# Nanobody design against a DUF1902 domain-containing protein

The target is a DUF1902 domain-containing protein from Enterobacterales.

Target sequence: MGVVITRIEAFVVNVIHDDMWIAECDELGLVTEAKTYDELTEKVWEIAPELYEINGLGDHSEVFRLKFVQEQSSDSRVAL

Starting nanobody, numbered sequentially: EVQLVESGGGLVQAGGSLRLSCVASGISISDSRLAWYRQPPGNERDWVATILGKKTAYADSVKGRFTVSRDNAKNTLYLQMNSLEPEDTATYYCWDYTNKIWGQGTLVTVSS

Computed backbone of the complex, before any changes:
């Protein structure tokens, strides 16, 4: 049977700044927003363990990783 | 055509209770990953609760006071809010993760 290993998964959290900071993670079904990036990451970590469990991916005792990704282009601010 | 319509908001005194409804059309609510969010005046939208199948999850600020549920026959999502506090004052939205659709929102005002 061997050693039971806690699965470590990195989920992609897409970060957008549009009036406020917005985070989305489709695999977790997560959406949240905040006035600052620091508040955003705090809210994401507040929510993510609950969503990890409710989606049947594991339980609160498991370690999982989040990769926060924000793309910007040289002309992304023109339309804002 | 997917639509979410919230209702049941209003003025309620602190300590009171209120039940919000979110009626879905164009989707089956039983197949959807759904959530309640709220936007306090002058602030950003905050997660309140999520339901997937028989499982539910809640923000710490509402645990023990709010209950999310669904009625598949009516294609309706509910949020039962008890022991309301002035800080619960917000526009409440339902959210469908699959179609990335927000409802129009329903305003809840909790007075002291």
């Amino acid at each position: 049977m061997g050693v039971v290993i806690t699965r470590i998964e990195a989920f992609v959290v897409n970060v957008i700044h549009d009036d406020m900071w917005i985070a989305e993670c489709d695999e977790l079904g997560l959406v949240t927003e905040a006035k600052t990036y620091d508040e955003l990451t705090e809210k994401v970590w507040e929510i993510a363990p609950e969503l990890y469990e409710i989606n049947g991916l594991g339980d609160h005792s498991e370690v999982f990783r989040l990769k926060f990704v924000q793309e910007q282009s040289s002309d992304s601010r023109v339309a804002l | 055509e997917v639509q979410l319509v919230e209702s049941g908001g209003g003025l309620v005194q602190a300590g009171g209770s209120l039940r919000l409804s979110c009626v879905a059309s164009g989707i089956s609510i039983s197949d959807s990953r759904l959530a309640w969010y709220r936007q306090p005046p002058g602030n950003e939208r905050d997660w309140v609760a999520t339901i997937l199948g028989k499982k539910t999850a809640y923000a710490d600020s509402v645990k023990g006071r709010f209950t999310v549920s669904r009625d598949n026959a009516k294609n309706t999502l509910y949020l039962q809010m008890n022991s309301l506090e002035p800080e619960d004052t917000a526009t409440y939205y339902c959210w469908d993760y699959t179609n990335k659709i927000w409802g129009q929102g329903t305003l809840v005002t909790v007075s002291s």

All structures here are computed, so every effect on binding is a prediction, not a measurement.

1. The first candidate makes T50P/Y97L in the starting nanobody, which serves as the reference. Binder Thr50 (CDR2) rests against target Leu51 and Ile54, while binder Tyr97 (CDR3) lies on target Gly29 and Leu30 and hydrogen-bonds to the Gly29 backbone. The candidate ranks worse and is dropped. It has no reliable docked position, so its contacts are unknown. Proline lacks a backbone NH and may distort the CDR2 strand, but either mutation could be responsible.

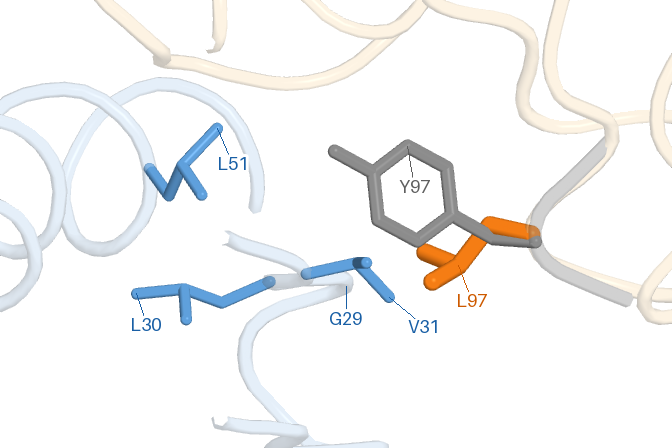
Y97L overlaid on the reference pose near target Gly29, Leu30, Val31 and Leu51, with the old side chain gray, the new one orange and target residues blue. Only one of the repeated predictions is pictured each time, with dashes for its possible hydrogen bonds; some don't hold up in repeat predictions, and the text doesn't count them.

2. I51F/A57L changes CDR2, where binder Ile51 grazes target Ile54 and binder Ala57 grazes target Glu50 and Ile54. The pair is predicted to weaken binding and is not kept. The model cannot place this binder with confidence. Both replacements are larger and might crowd CDR2 or the target helix it faces.

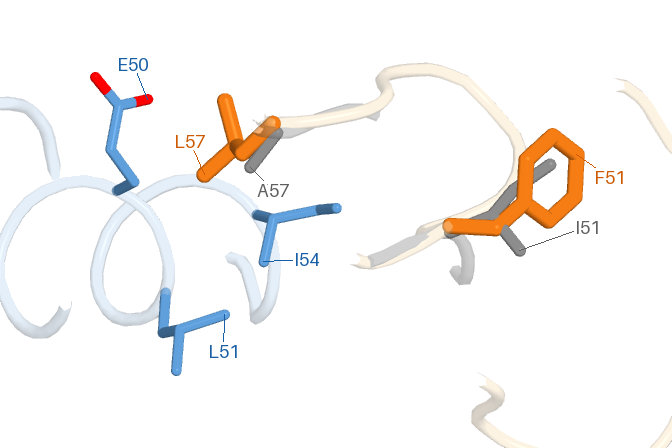
A57L/I51F overlaid on the reference pose, with target Glu50, Leu51 and Ile54.

3. In S32L/L52T, binder Ser32 (CDR1) has no lasting target contact, and binder Leu52 (CDR2) sits against target Ile54 and Asn55. Predicted binding is about the same, so the reference stays. Leu32 also makes no lasting contact, Thr52 hydrogen-bonds to target Asn55, and binder Ala57 settles against target Ile54. Binder Arg33 loses its hydrogen bond to target Asn55, and binder Arg45 loses its salt bridge to target Glu33. The gains and losses may simply cancel.

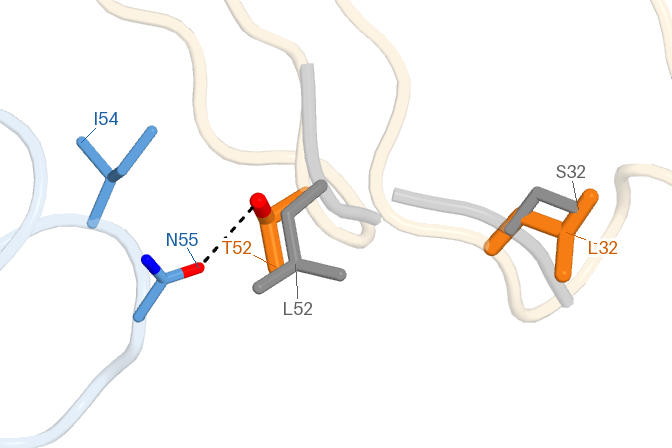
L52T/S32L, with target Ile54 and Asn55.

4. I51F/Y97R replaces binder Ile51, at the fringe of target Ile54, and binder Tyr97, which covers target Gly29 and Leu30 and bonds to the Gly29 backbone. This candidate is expected to be a weaker binder and is set aside. Its placement is uncertain. I51F is shared with candidate 2, which makes it suspect, though a long arginine may also fit poorly at 97.

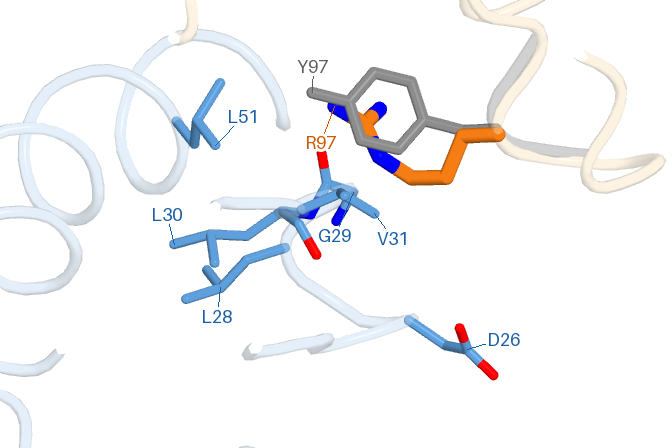
Y97R overlaid on the reference pose, with target Asp26, Leu28, Gly29, Leu30, Val31 and Leu51.

5. T50R/A57V alters binder Thr50, which meets target Leu51 and Ile54, and binder Ala57, which lightly touches target Glu50 and Ile54. The modelled interface deteriorates, and the reference is unchanged. No dependable pose emerges. Arginine would bring bulk and charge to a nonpolar patch that seems suited to compact threonine, although valine at 57 may contribute too.

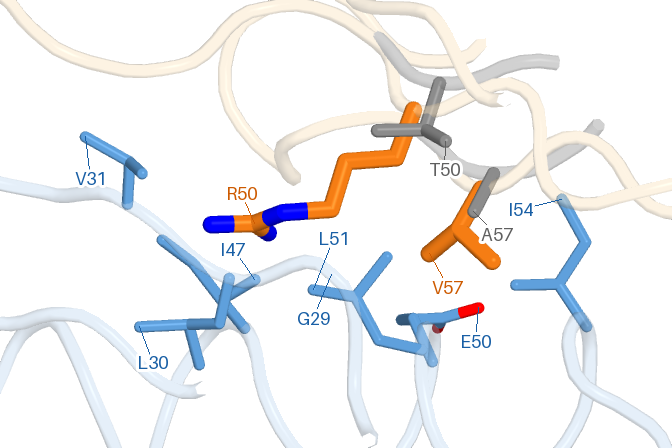
T50R/A57V overlaid on the reference pose, with target Gly29 to Val31, Ile47, Glu50, Leu51 and Ile54.

6. Next comes L52R/A57S. Binder Leu52 leans on target Ile54 and Asn55, and binder Ala57 skims target Glu50 and Ile54. The candidate is predicted to bind worse and is discarded. With no trustworthy pose, the cause is unclear, but both mutations put more polar groups beside the hydrophobic side chain of target Ile54.

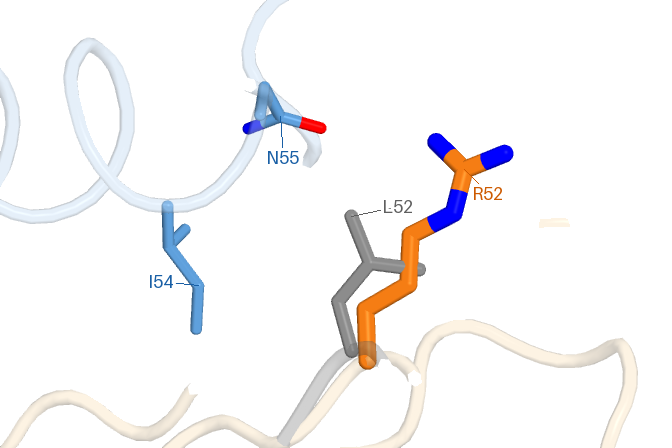
L52R overlaid on the reference pose, with target Ile54 and Asn55.

7. L52W/K55L changes the binder's Leu52, which contacts target Ile54 and Asn55, and its Lys55 (CDR2), which also lies against Ile54. It ranks worse, leaving the reference in place. The docking is again unresolved. Tryptophan may be too large for the site, and removing lysine costs a positive charge facing an acidic target.

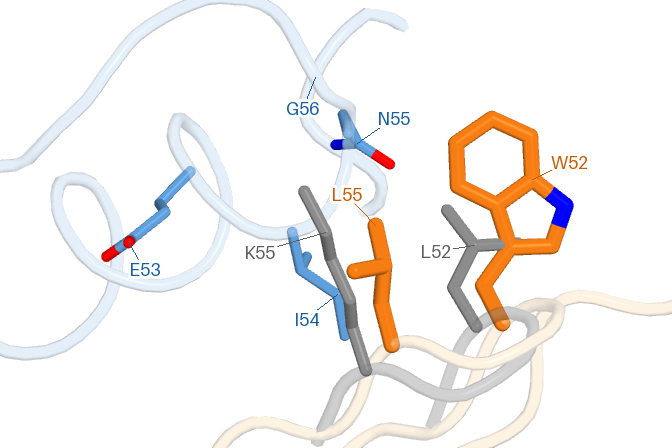
L52W/K55L, with target Glu53, Ile54, Asn55 and Gly56.

8. Y97S is a single mutation of the binder tyrosine that lies over target Gly29 and Leu30 and hydrogen-bonds to the Gly29 backbone. It is predicted to strengthen binding and becomes the reference. Ser97 only brushes target Gly29, and binder Lys100 (CDR3) loses its salt bridge to target Glu24. In the binder framework, however, Glu44 gains a hydrogen bond to the backbone of target Lys35, and Trp47 reaches target Leu51. Removing the ring probably lets the surfaces seat more comfortably, which would outweigh the tyrosine's own contacts.

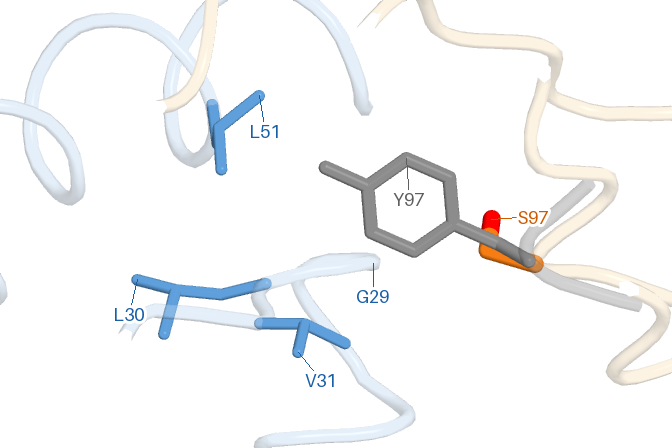
Y97S, with target Gly29, Leu30, Val31 and Leu51.

9. R33K/L52I makes conservative changes in CDR1 and CDR2. In the current reference, binder Arg33 touches target Gly29 and Asn55 and hydrogen-bonds to Asn55 and the Asp26 backbone, while binder Leu52 contacts target Ile54 and Asn55. The modelled interface improves, and both mutations are carried forward. Lys33 keeps the bond to target Asn55 and now bonds to the backbone of target Glu27, and Ile52 keeps the leucine's partners. Binder Lys100 regains target Glu24, while the new Glu44 and Trp47 contacts from candidate 8 disappear. The slimmer lysine or the more rigid, β-branched isoleucine may fit better, but their effects cannot be separated.

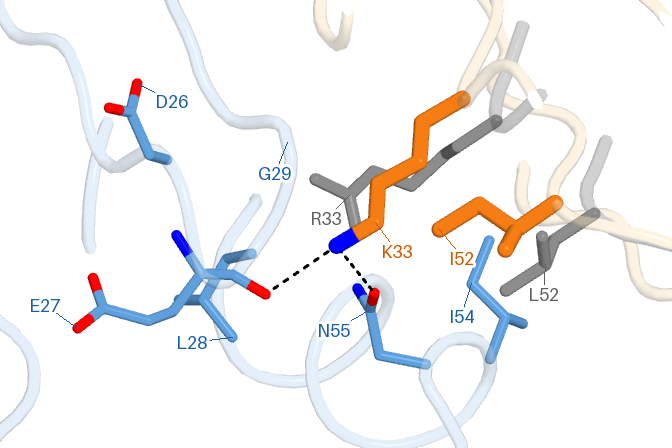
R33K/L52I, with target Asp26 to Gly29, Ile54 and Asn55.

10. S97R/K100Y acts on CDR3, where binder Ser97 now rests on target Gly29 and binder Lys100 forms salt bridges with target Glu24 and Asp26. A weaker binder is expected, and neither mutation is kept. Arg97 contacts target Gly29 and hydrogen-bonds to Asn55 and the Asp26 and Glu27 backbones, while Tyr100 only grazes Asp26. Binder Lys33 loses its hydrogen bonds, binder Thr50 leaves target Leu51, and binder Asp60 nears the like-charged target Glu50. The Glu44 and Trp47 contacts from candidate 8 return. Arginine seems to take over the partners of Lys33, so its bonds may add too little to offset the lost salt bridges.

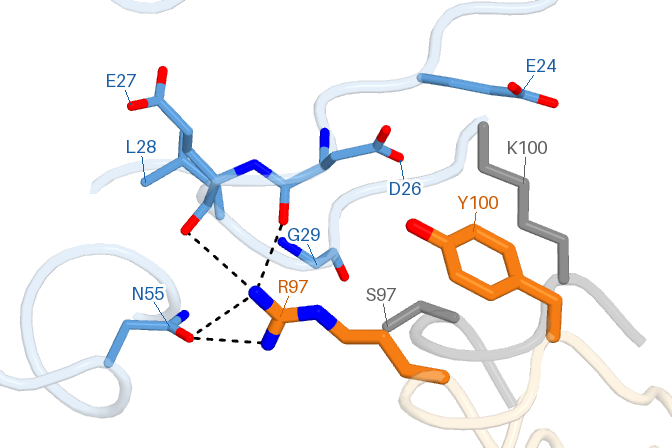
S97R/K100Y, with target Glu24, Asp26 to Gly29, and Asn55.

11. T50N/S97Q puts amides in place of binder Thr50, against target Leu51 and Ile54, and binder Ser97, against target Gly29. The candidate ranks far worse and is rejected. It finds no convincing pose. Asparagine lacks the methyl group that threonine offers the nonpolar patch, and glutamine restores bulk at 97, so both are plausible causes.

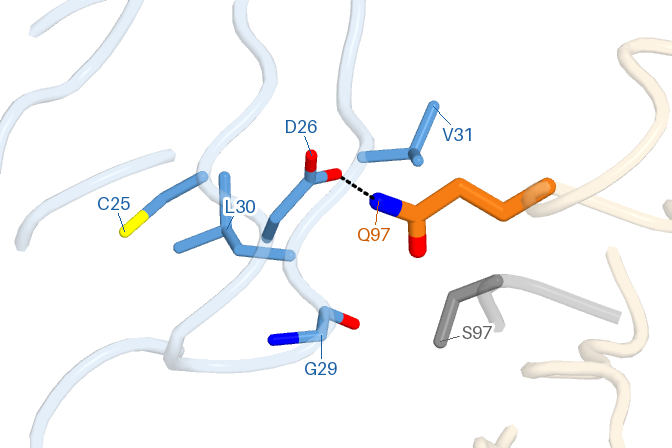
S97Q, with target Cys25, Asp26, Gly29, Leu30 and Val31.

12. D31N/K33R changes CDR1. Binder Asp31 has no persistent target contact, and binder Lys33 hydrogen-bonds to target Asn55 and the Glu27 backbone. Predicted binding is much weaker, so the reference stands. The complex is too uncertain to read contacts from. The result fits a preference for lysine at 33, but arginine is tolerated in earlier designs, and D31N may be disturbing the loop.

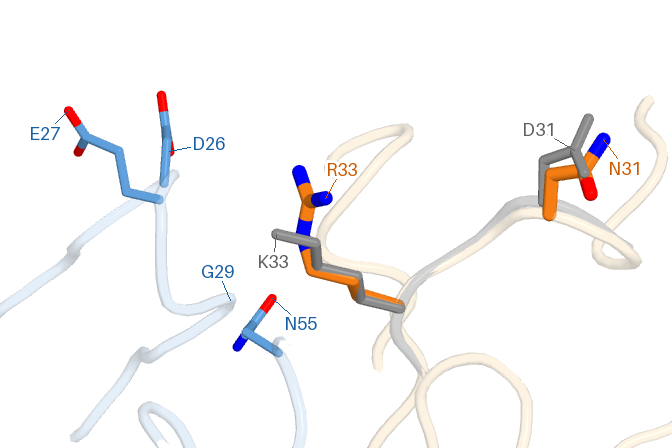
K33R/D31N overlaid on the reference pose, with target Asp26, Glu27, Gly29 and Asn55.

13. K33Y/K100H replaces binder Lys33, bonded to target Asn55 and the Glu27 backbone, and binder Lys100, paired with target Glu24 and Asp26. The modelled interface deteriorates sharply, and the candidate is dropped. No pose can be trusted. Tyrosine is neutral and histidine mostly so, and the loss of flexible positive groups beside this acidic stretch is a likely cause.

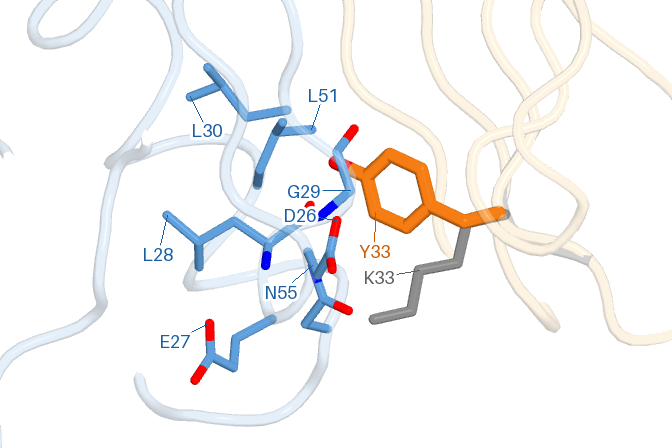
K33Y overlaid on the reference pose, with target Asp26 to Leu30, Leu51 and Asn55.

14. S32D/T98N changes binder Ser32 in CDR1 and Thr98 in CDR3, neither of which touches the target consistently. The candidate is predicted to bind better and becomes the reference. Asp32 and Asn98 make no stable target contact either, so the contacts do not explain the gain. An indirect effect on loop shape is possible.

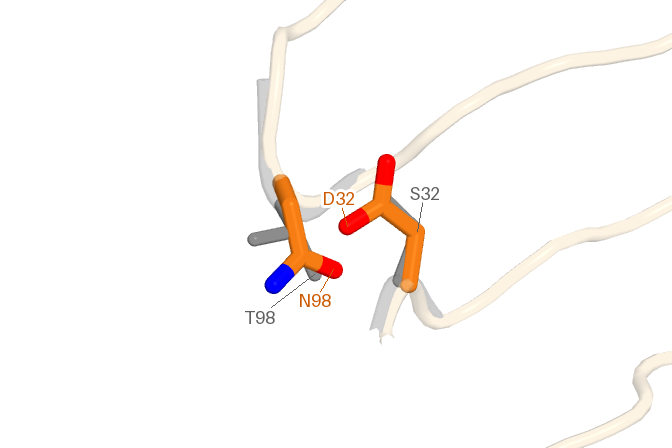
S32D/T98N, with no target residue near enough to be drawn.

15. In D31N/T56I, binder Asp31 has no regular target partner, and binder Thr56 (CDR2) just reaches target Ile54. This pair ranks far worse and is not adopted. The model gives no firm placement. D31N also appears in candidate 12, which suggests that the aspartate may support CDR1, though the mutation is never tested alone.

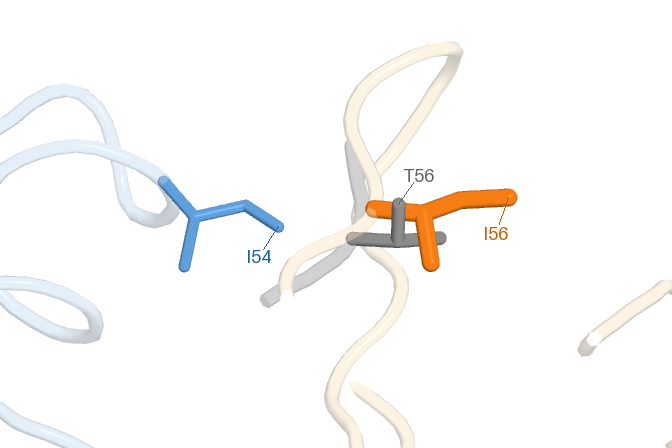
T56I, with target Ile54.

16. I52L/S97I replaces binder Ile52, against target Ile54 and Asn55, and binder Ser97, against target Gly29. It is expected to be a much weaker binder, and the reference is retained. Leu52 keeps only a light touch on its partners, while Ile97 still contacts target Gly29. Binder Trp47 gains target Leu51, but binder Lys100 loses target Glu24 and binder Trp102 loses target Val31. Extra bulk at 97 may displace CDR3 as the CDR2 packing loosens.

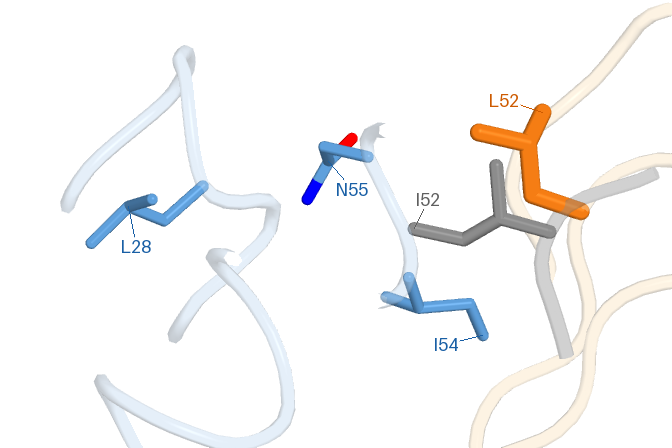
I52L, with target Leu28, Ile54 and Asn55.

The best design overall is candidate 14, carrying S32D/R33K/L52I/Y97S/T98N. It ranks far better than the starting nanobody, and its predicted interface is moderately confident.

Final sequence: EVQLVESGGGLVQAGGSLRLSCVASGISISDDKLAWYRQPPGNERDWVATIIGKKTAYADSVKGRFTVSRDNAKNTLYLQMNSLEPEDTATYYCWDSNNKIWGQGTLVTVSS

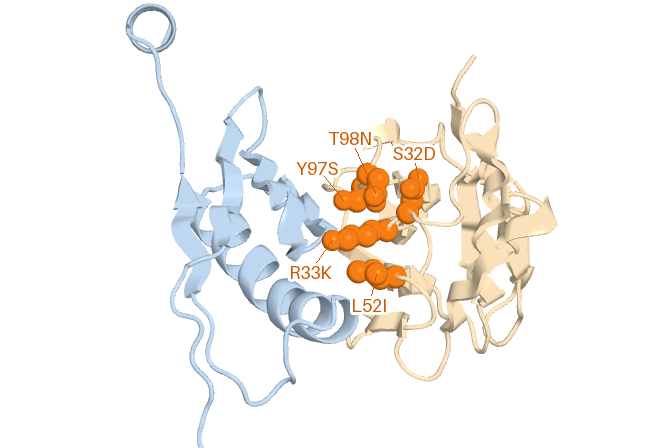
The whole final complex, with the target pale blue, the binder pale orange and the side chains that differ from the start as orange spheres.

The predictions favor a binder that meets the target's Val31 strand with aromatic side chains and backbone hydrogen bonds. Binder Tyr37, Trp95 and Trp102 gather around target Val31, while Tyr37 bonds to its backbone and the backbone of binder Arg45 bonds to target Glu33. Binder Trp47 covers target Ile47 and Glu50. Salt bridges join binder Glu44 and Asp46 to target Lys43, and binder Lys63 to target Glu50. None of these positions is mutated, so their value is inferred from the models alone.

Along the target helix bearing Leu51 and Ile54, the predictions favor compact binder side chains: threonine at 50, isoleucine at 52 and alanine at 57, with Lys55 alongside. At the target's acidic stretch they favor lysines, with binder Lys33 reaching Asn55 and the Glu27 backbone and binder Lys100 pairing with Glu24 and Asp26. Binder position 97, opposite target Gly29, appears to need a small residue, and serine there is the only gain isolated by a single mutation. Binder Asp32 and Asn98 are favored as a pair without a clear structural reason.

The changes to avoid, on these predictions, are bulk at binder position 97, large or charged residues at 50 and 52, and neutral rings in place of Lys33 and Lys100. D31N and I51F also warrant caution, although all of these warnings rest largely on paired mutations.